The target was UPF0311 protein H490_0102915 from Actinomycetes, possibly a single domain of it.

Target sequence: MTAATATAPAAARAPGELPAPTLEYVFEIRATVDPDLRIGRGADELLTFTPISGGSVTGPRLNGEVLAGGGDWAVERSGTAQLEARYLIRADDGAVIDVLNRGYFRATDEVMARMERGEAVLESDPGLYFRTAPVFQTDAPAHRWLAEHQFIGLARDGEGGAGEPQVCIRVFAVR

Starting minibinder sequence: KFYMRFKAIDFKLNKAERRLSDLIRRHRNGDDDDGFTDEDFREQAGETLRKIAMLQAKRMRLHREMMRAMMR

The two are predicted to dock like this:
């Protein structure tokens, strides 16, 4: 049998055109959070810790739960918070995946006022920057691709089905 | 929405606390070349302290609100 196997052709690049990385949506992490803890103020910075008590992961490439016991350290300087979350995901097949999710959070004064009032702010709002670059580790064969790619996260506030407070991150693989 | 609400309050607290620290440093170092009097310090530090107290109270209320939401 001589059936031709076609692969998707790479688009021809015009001279002078820069190649751009593309993003593929892979899953959303919905981390359930407790009230943040103020650790203290250094020179020009404020350090806080937000405990992570659970949550879920849903998407085309990964489904599972966020395990309790992790958290998110945030350092705010000059209106930008640098975030470093560390926690575990248990996939539906039982595999455990380590997450180190670093990112940045900042907003305009107008968006800050809306957030302070408890109004919803979309991750696409031009006055909000809430983006992450998660790194994953696992040895499970079904999930090794997580340890072989770069990722970008688009983050937002959220709530679970019982109204529990969440931070929600749509994760995209860089291709 | 609780995560972003905490962040908004904390950004304002950090800014106000930094301003207070700057006022204290300016007052103690005797930078009189710019006309910063004891009266200027009392007025501006007092205003800043009131803002800090208001933001701290707001943060405490938010914490209680979040705890109630979690207890459902």
């Amino acid at each position: 049998m001589t059936a031709a196997t076609a692969t998707a052709p790479a688009a021809a690049r015009a001279p002078g055109e820069l190649p751009a990385p593309t993003l593929e949506y892979v899953f959303e992490i919905r981390a359930t959070v407790d009230p943040d803890l103020r650790i203290g103020r250094g020179a020009d910075e404020l350090l806080t810790f937000t405990p992570i008590s659970g949550g879920s992961v849903t998407g085309p490439r990964l489904n599972g739960e966020v395990l309790a016991g992790g958290g998110d350290w945030a350092v705010e300087r000059s209106g930008t918070a640098q975030l470093e979350a560390r926690y575990l995901i248990r996939a539906d097949d039982g595999a455990v995946i380590d997450v180190l999710n670093r990112g940045y959070f900042r907003a305009t004064d107008e968006v800050m006022a809306r957030m302070e009032r408890g109004e919803a702010v979309l991750e696409s709002d031009p006055g909000l920057y809430f983006r992450t670059a998660p790194v994953f580790q696992t040895d499970a064969p079904a999930h090794r691709w997580l340890a072989e790619h770069q990722f970008i996260g688009l983050a937002r506030d959220g709530e679970g089905g019982a109204g529990e407070p969440q931070v929600c991150i749509r994760v995209f693989a860089v291709r | 929405k609780f995560y972003m609400r905490f962040k908004a309050i904390d950004f304002k607290l950090n800014k106000a606390e930094r301003r207070l620290s700057d006022l204290i440093r300016r007052h103690r170092n005797g930078d009189d070349d710019d006309g910063f009097t004891d009266e200027d310090f009392r007025e501006q530090a007092g205003e800043t302290l009131r803002k800090i107290a208001m933001l701290q109270a707001k943060r405490m209320r938010l914490h209680r609100e979040m705890m109630r939401a979690m207890m459902r």

All structures and binding effects described here were predicted by computation, and none were measured.

The first variant, F2V+Y3F, scored below the starting design, which remained the incumbent. In the binder's first helix, V2 still lay against target P165. F3 kept target F130 and V167 but, lacking a hydroxyl, lost the hydrogen bond to D72, along with the T50 contact. Binder M66 and M70 also lost contacts, so the cost may have been spread across both helices.

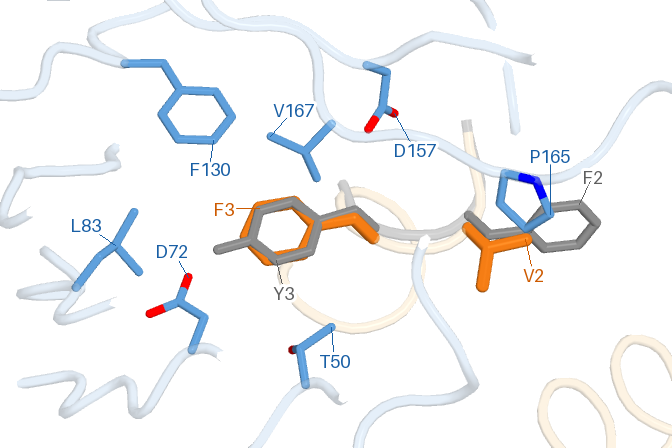
Y3F and F2V near target T50, D72, F130, P165 and V167, with old side chains gray, new ones orange and target residues blue. Each close-up shows one of several predicted models, with close polar atoms joined by dashes; the text counts only contacts that most of the models share.

Y3R+S21V scored far below the incumbent. R3 gave up the tyrosine's packing and formed salt bridges with target D36 and D157, while V21 made no lasting contact. The pose shifted, and binder M4 left target F105 and L128. The new charge pairs seemingly could not replace the hydrophobic packing.

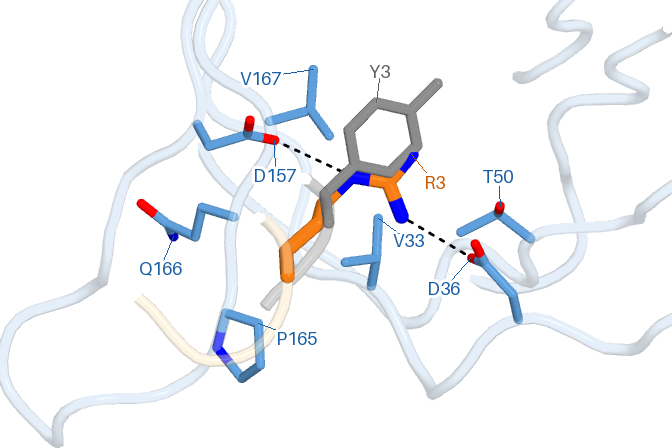
Y3R among target D36, T50, D157 and V167.

Y3R+N14V also fell far below, and no reliable pose was predicted. It removed both the aromatic ring at position 3 and the first-helix amide that had hydrogen-bonded to target R41 and E76. Arginine 3 was common to both large drops, making it the leading suspect.

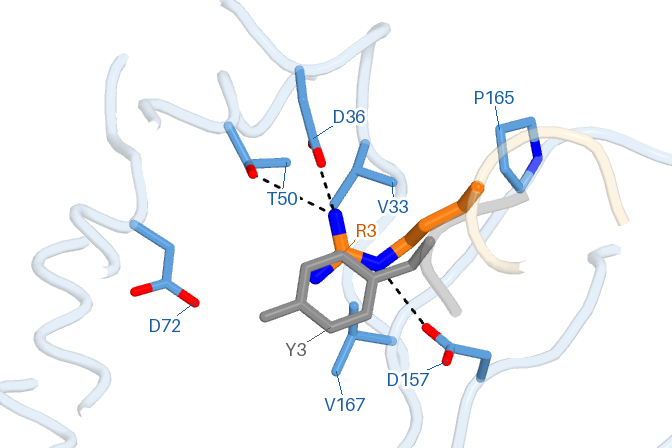
Y3R with target D36, T50, D72 and V167.

L13D+E17Q scored level with the incumbent. Q17 stayed against target R41 but lost the salt bridge to R38, which binder D13 and D10 now engaged. Moving the negative charge one helical turn may have been an even exchange.

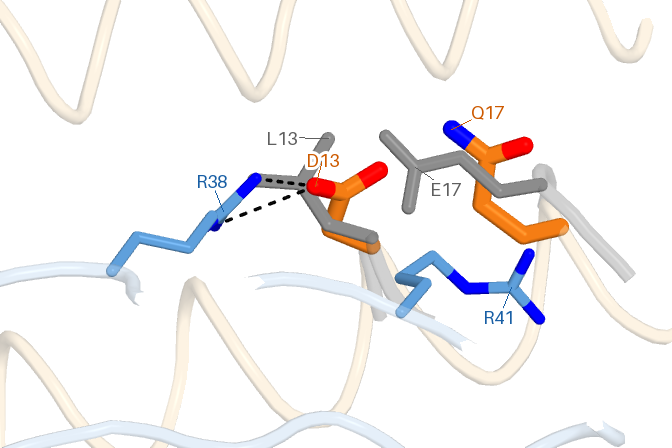
E17Q and L13D beside target R38 and R41.

D10E+R18K likewise left the score about unchanged. The longer E10 left target L46 for D36, remaining close to that like charge. K18 added a salt bridge to target D44, and binder Y3 lost its bond to D72, suggesting that this bond was not essential.

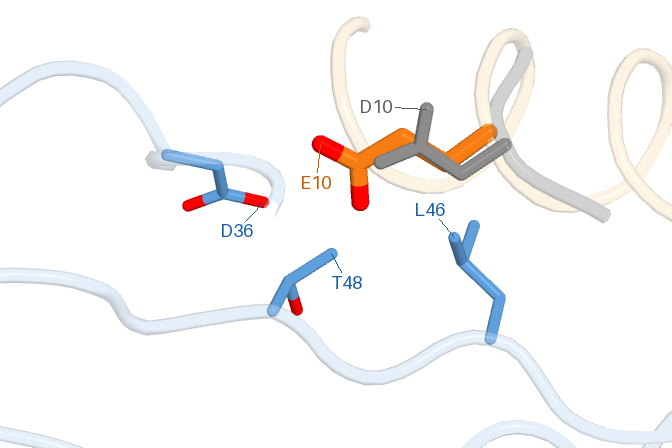
D10E near target D36, L46 and T48.

R5Y+H63V scored above the incumbent and replaced it. Y5 lay against E116 in a target helix, whereas arginine had touched G118. On the binder's second helix, V63 kept the contact with target P35, a nonpolar ring that plausibly suits valine. Binder F2 and R59 gained backbone-mediated hydrogen bonds to target D157 and D36, respectively. Neither mutation was tested alone.

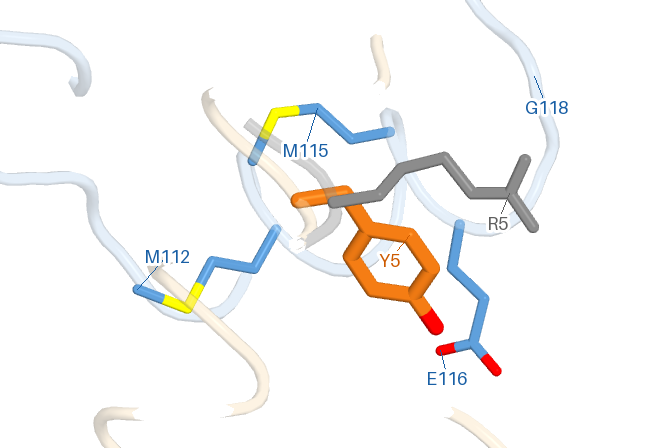
R5Y beside target M115, E116 and G118.

M4N+F6E scored on a par with the new incumbent. The shorter, polar N4 lost target L128 and F130 but kept F105, M115 and its backbone hydrogen bond to D157. E6 still packed against target P35 and D36 and added a bond to the D36 backbone, despite their like charges. A gain at one position may have masked a loss at the other.

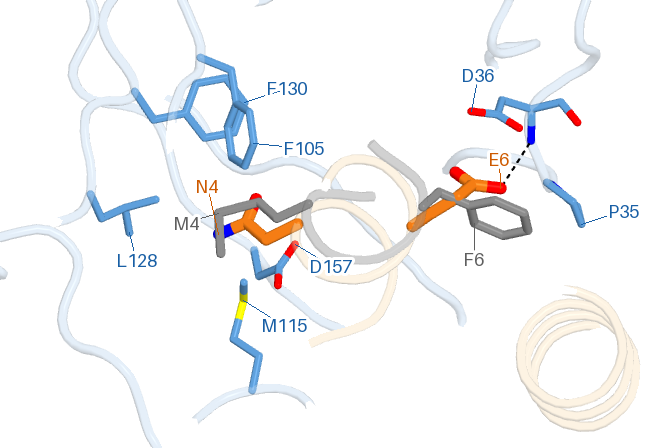
M4N and F6E with target P35, D36, F105, M115, L128 and F130.

R59M+A69G, both in the second helix, scored below the incumbent. Methionine could not reproduce arginine's hydrogen bond to the target D36 backbone and found no stable partner. G69 lost alanine's packing against target P165, and glycine also tends to destabilize helices. Either change could explain the decline.

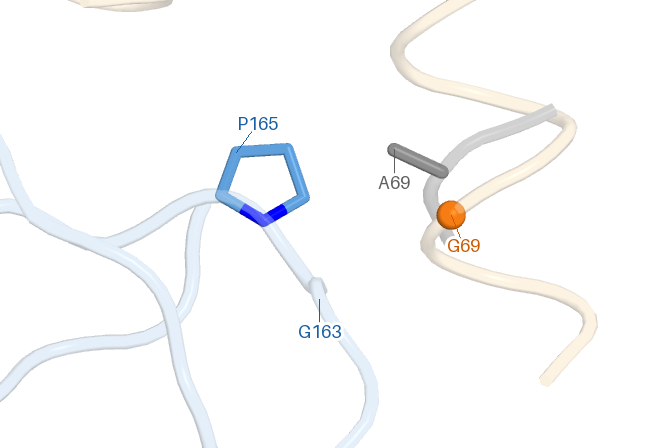
A69G near target G163 and P165.

The score for M4I+K7R was also below the incumbent's. The branched I4 retained most of methionine's partners but not target L128. R7 kept target F105 and the D36 salt bridge and added a hydrogen bond to T48. These contacts did not readily explain the result, since the N4 variant had lost L128 without a net penalty.

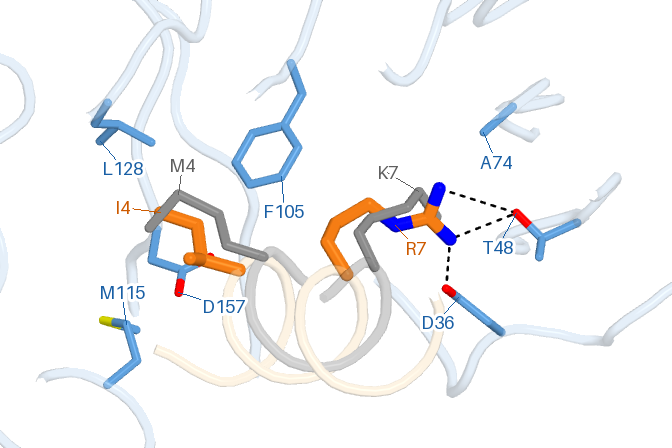
M4I and K7R with target D36, T48, F105, M115 and L128.

E17W+M66A scored below as well. W17 rested on target R41 but gave up the R38 salt bridge, this time with no new acid to take over. M66 had covered target V33, D34, P35 and P165, whereas alanine only grazed the two prolines. Both losses may have contributed.

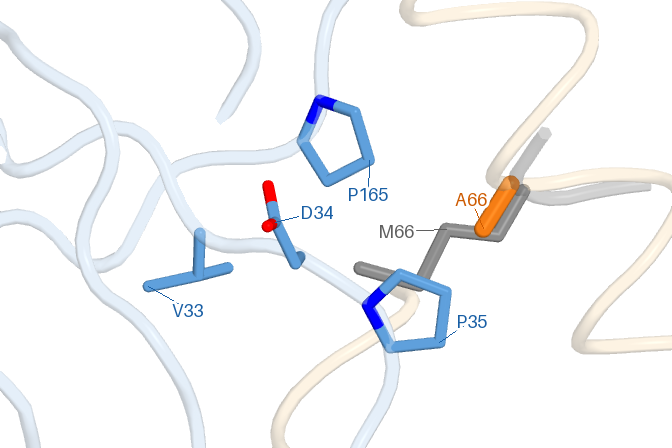
M66A facing target V33, D34, P35 and P165.

F2I+R18W came in below the incumbent. I2 preserved the contacts with target P165 and D157, and W18 settled against G42 and A43, which arginine had only skirted. However, binder K7, D10 and F11 lost target F105, L46 and G79, respectively, so accommodating the large ring may have loosened the rest of the helix.

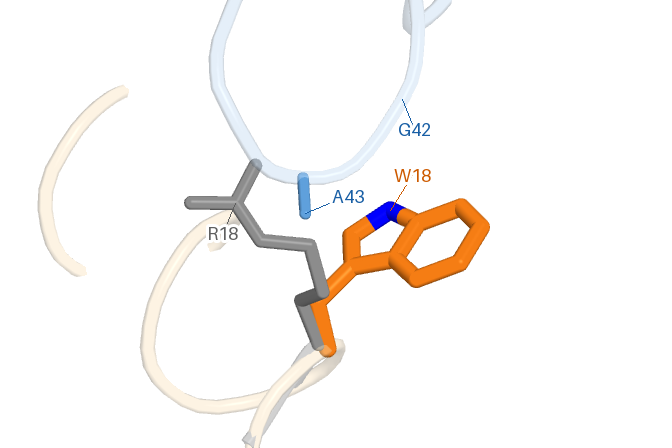
R18W near target G42 and A43, with the old binder superposed on the new pose.

Y5Q+F6E scored above the incumbent and was carried forward. Where tyrosine had touched only target E116, Q5 reached M115, E116 and G118 and hydrogen-bonded to the E116 backbone, as suits an amide near the end of a helix. E6 again bonded to the target D36 backbone. Binder A8 gained M115 and E116, although Y3 lost T50 and D72. F6E had brought no net gain alongside M4N, so the benefit could have come from Q5, from keeping M4, or from both.

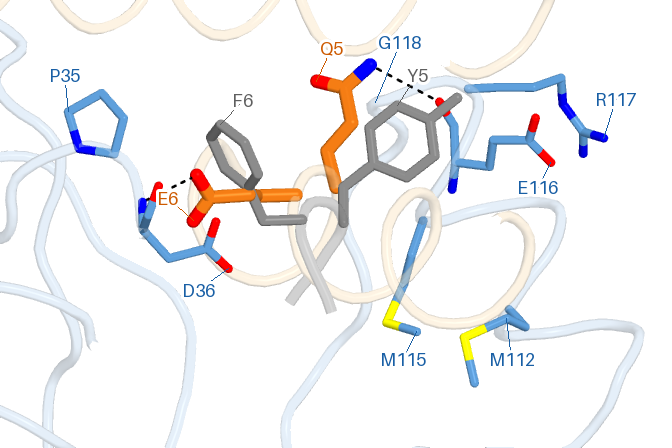
Y5Q and F6E with target P35, D36, M115, E116 and G118.

K1R+K7M scored about the same as this incumbent. At the binder's N-terminus, R1 kept lysine's contacts with target G118 and D157. M7 lost the D36 salt bridge and T48 hydrogen bond but still packed against target F105, suggesting that the hydrocarbon portion of lysine did much of its work.

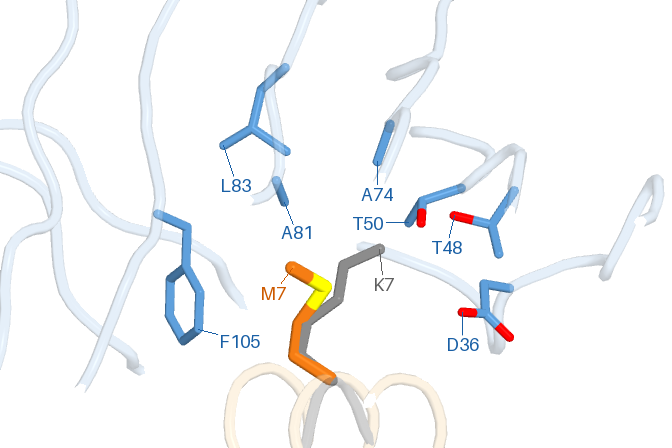
K7M near target D36, T48 and F105.

E6N+R59Y made little difference to the score. N6 removed a like-charge pairing and hydrogen-bonded to target D36, but left P35. Y59 lost the D36 salt bridge and R38 contact yet, unlike the earlier methionine, kept the bond to the D36 backbone. Neutral hydrogen-bond donors appeared sufficient at this loop.

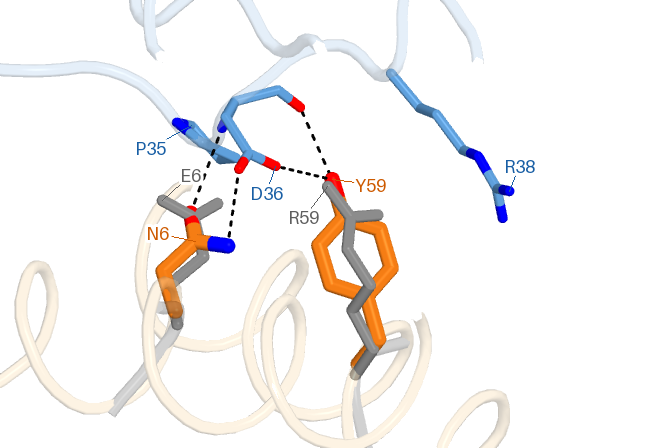
E6N and R59Y beside target P35, D36 and R38.

Q5W+N14I scored far below the incumbent. W5 still hydrogen-bonded to the target backbone, at M115 and E116, but lost G118, and binder A8 lost E116. I14 packed against target E45 and L46 but could not hydrogen-bond to E76. A nonpolar group beside that carboxylate may have been costly, as may the bulk of tryptophan.

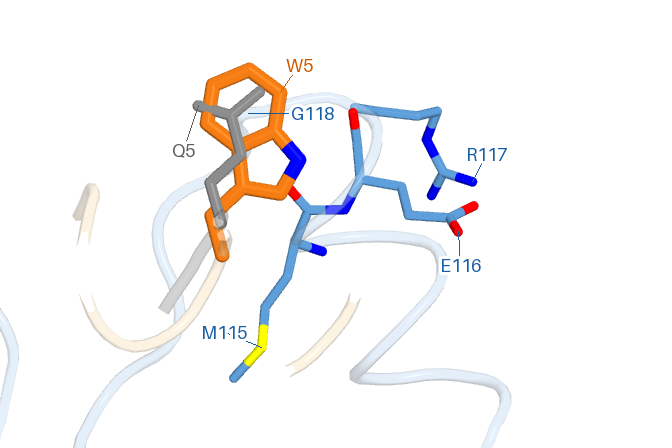
Q5W beside target M115, E116 and G118.

K12M+N14H scored above the incumbent and took its place. M12 traded a salt bridge with target E116 for broader packing along M112, A113 and E116. H14 reached target E45 and L46, as isoleucine had, while preserving the hydrogen bond to E76. Binder K58 also gained a bond to the E116 backbone. Added packing with the E76 bond intact probably helped, though the two mutations were not separated.

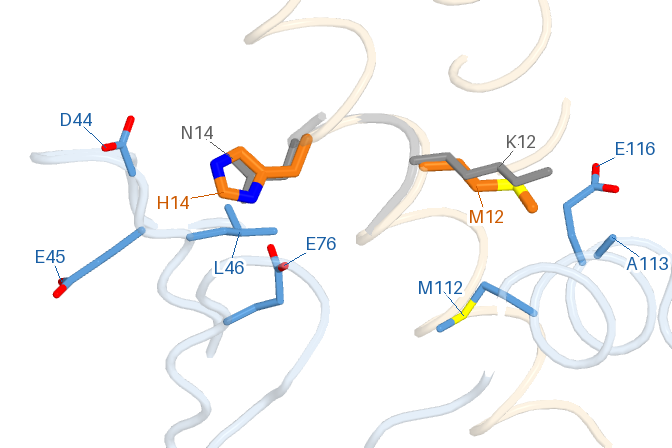
N14H and K12M with target E45, L46, E76, M112, A113 and E116.

K1M+F2L scored comparably to the incumbent and was not kept. M1 moved from target G118 to A120 while retaining its backbone bond to D157, and L2 still lay against P165. The binder's N-terminus thus seemed tolerant of side-chain changes.

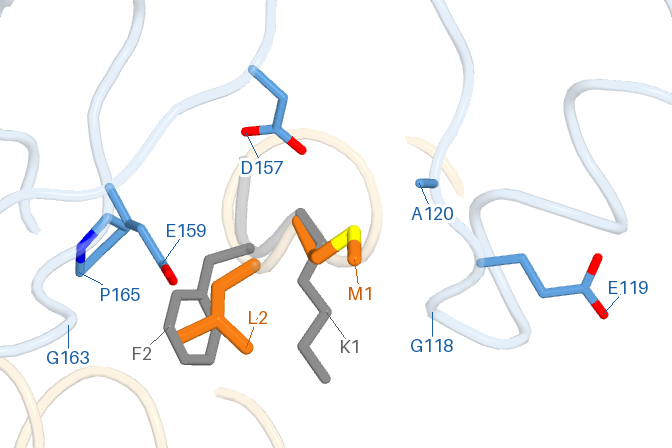
K1M and F2L near target G118, A120, D157 and P165.

The best design overall was the K12M+N14H variant, which carried R5Q+F6E+K12M+N14H+H63V relative to the start. It scored far above the starting design, with a confidently predicted interface.

Final sequence: KFYMQEKAIDFMLHKAERRLSDLIRRHRNGDDDDGFTDEDFREQAGETLRKIAMLQAKRMRLVREMMRAMMR

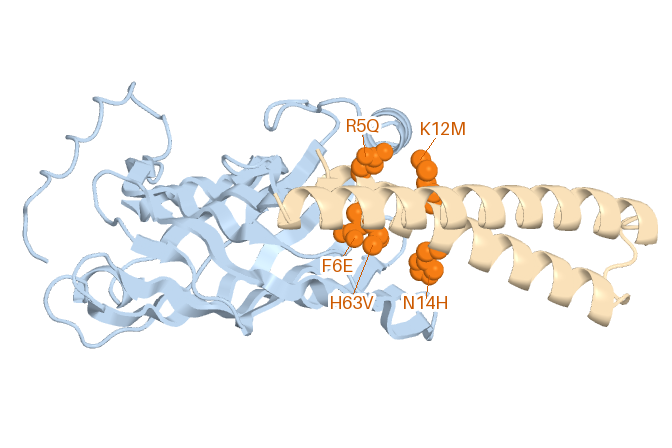
The final complex, with the target pale blue, the binder pale orange and side chains that differ from the start as orange spheres.

The predictions favored a binder whose first helix laid nonpolar side chains along the target: an aromatic at position 3 against F130 and V167, methionine at 4 against F105, M115 and L128, and methionine at 12 against M112 and A113. Binder A8 and F11 also packed here but were never varied. Around this core, the favored residues combined packing with hydrogen bonding: glutamine at 5 for the target E116 backbone, histidine at 14 for E76, and polar groups at 6 and 59 for the D36 backbone. An acid at 13 or 17 suited target R38. On the second helix, nonpolar residues at 63, 66 and 70 covered target P35 and P165.

Binder positions 1 and 7 tolerated loss of charge. Because mutations came in pairs, the cautions remained inferences. The predictions argued most strongly against arginine at 3 and branched nonpolar residues at 14, and also disfavored tryptophan at 5, 17 or 18, a side chain unable to hydrogen-bond at 59, and smaller residues at 66 or 69.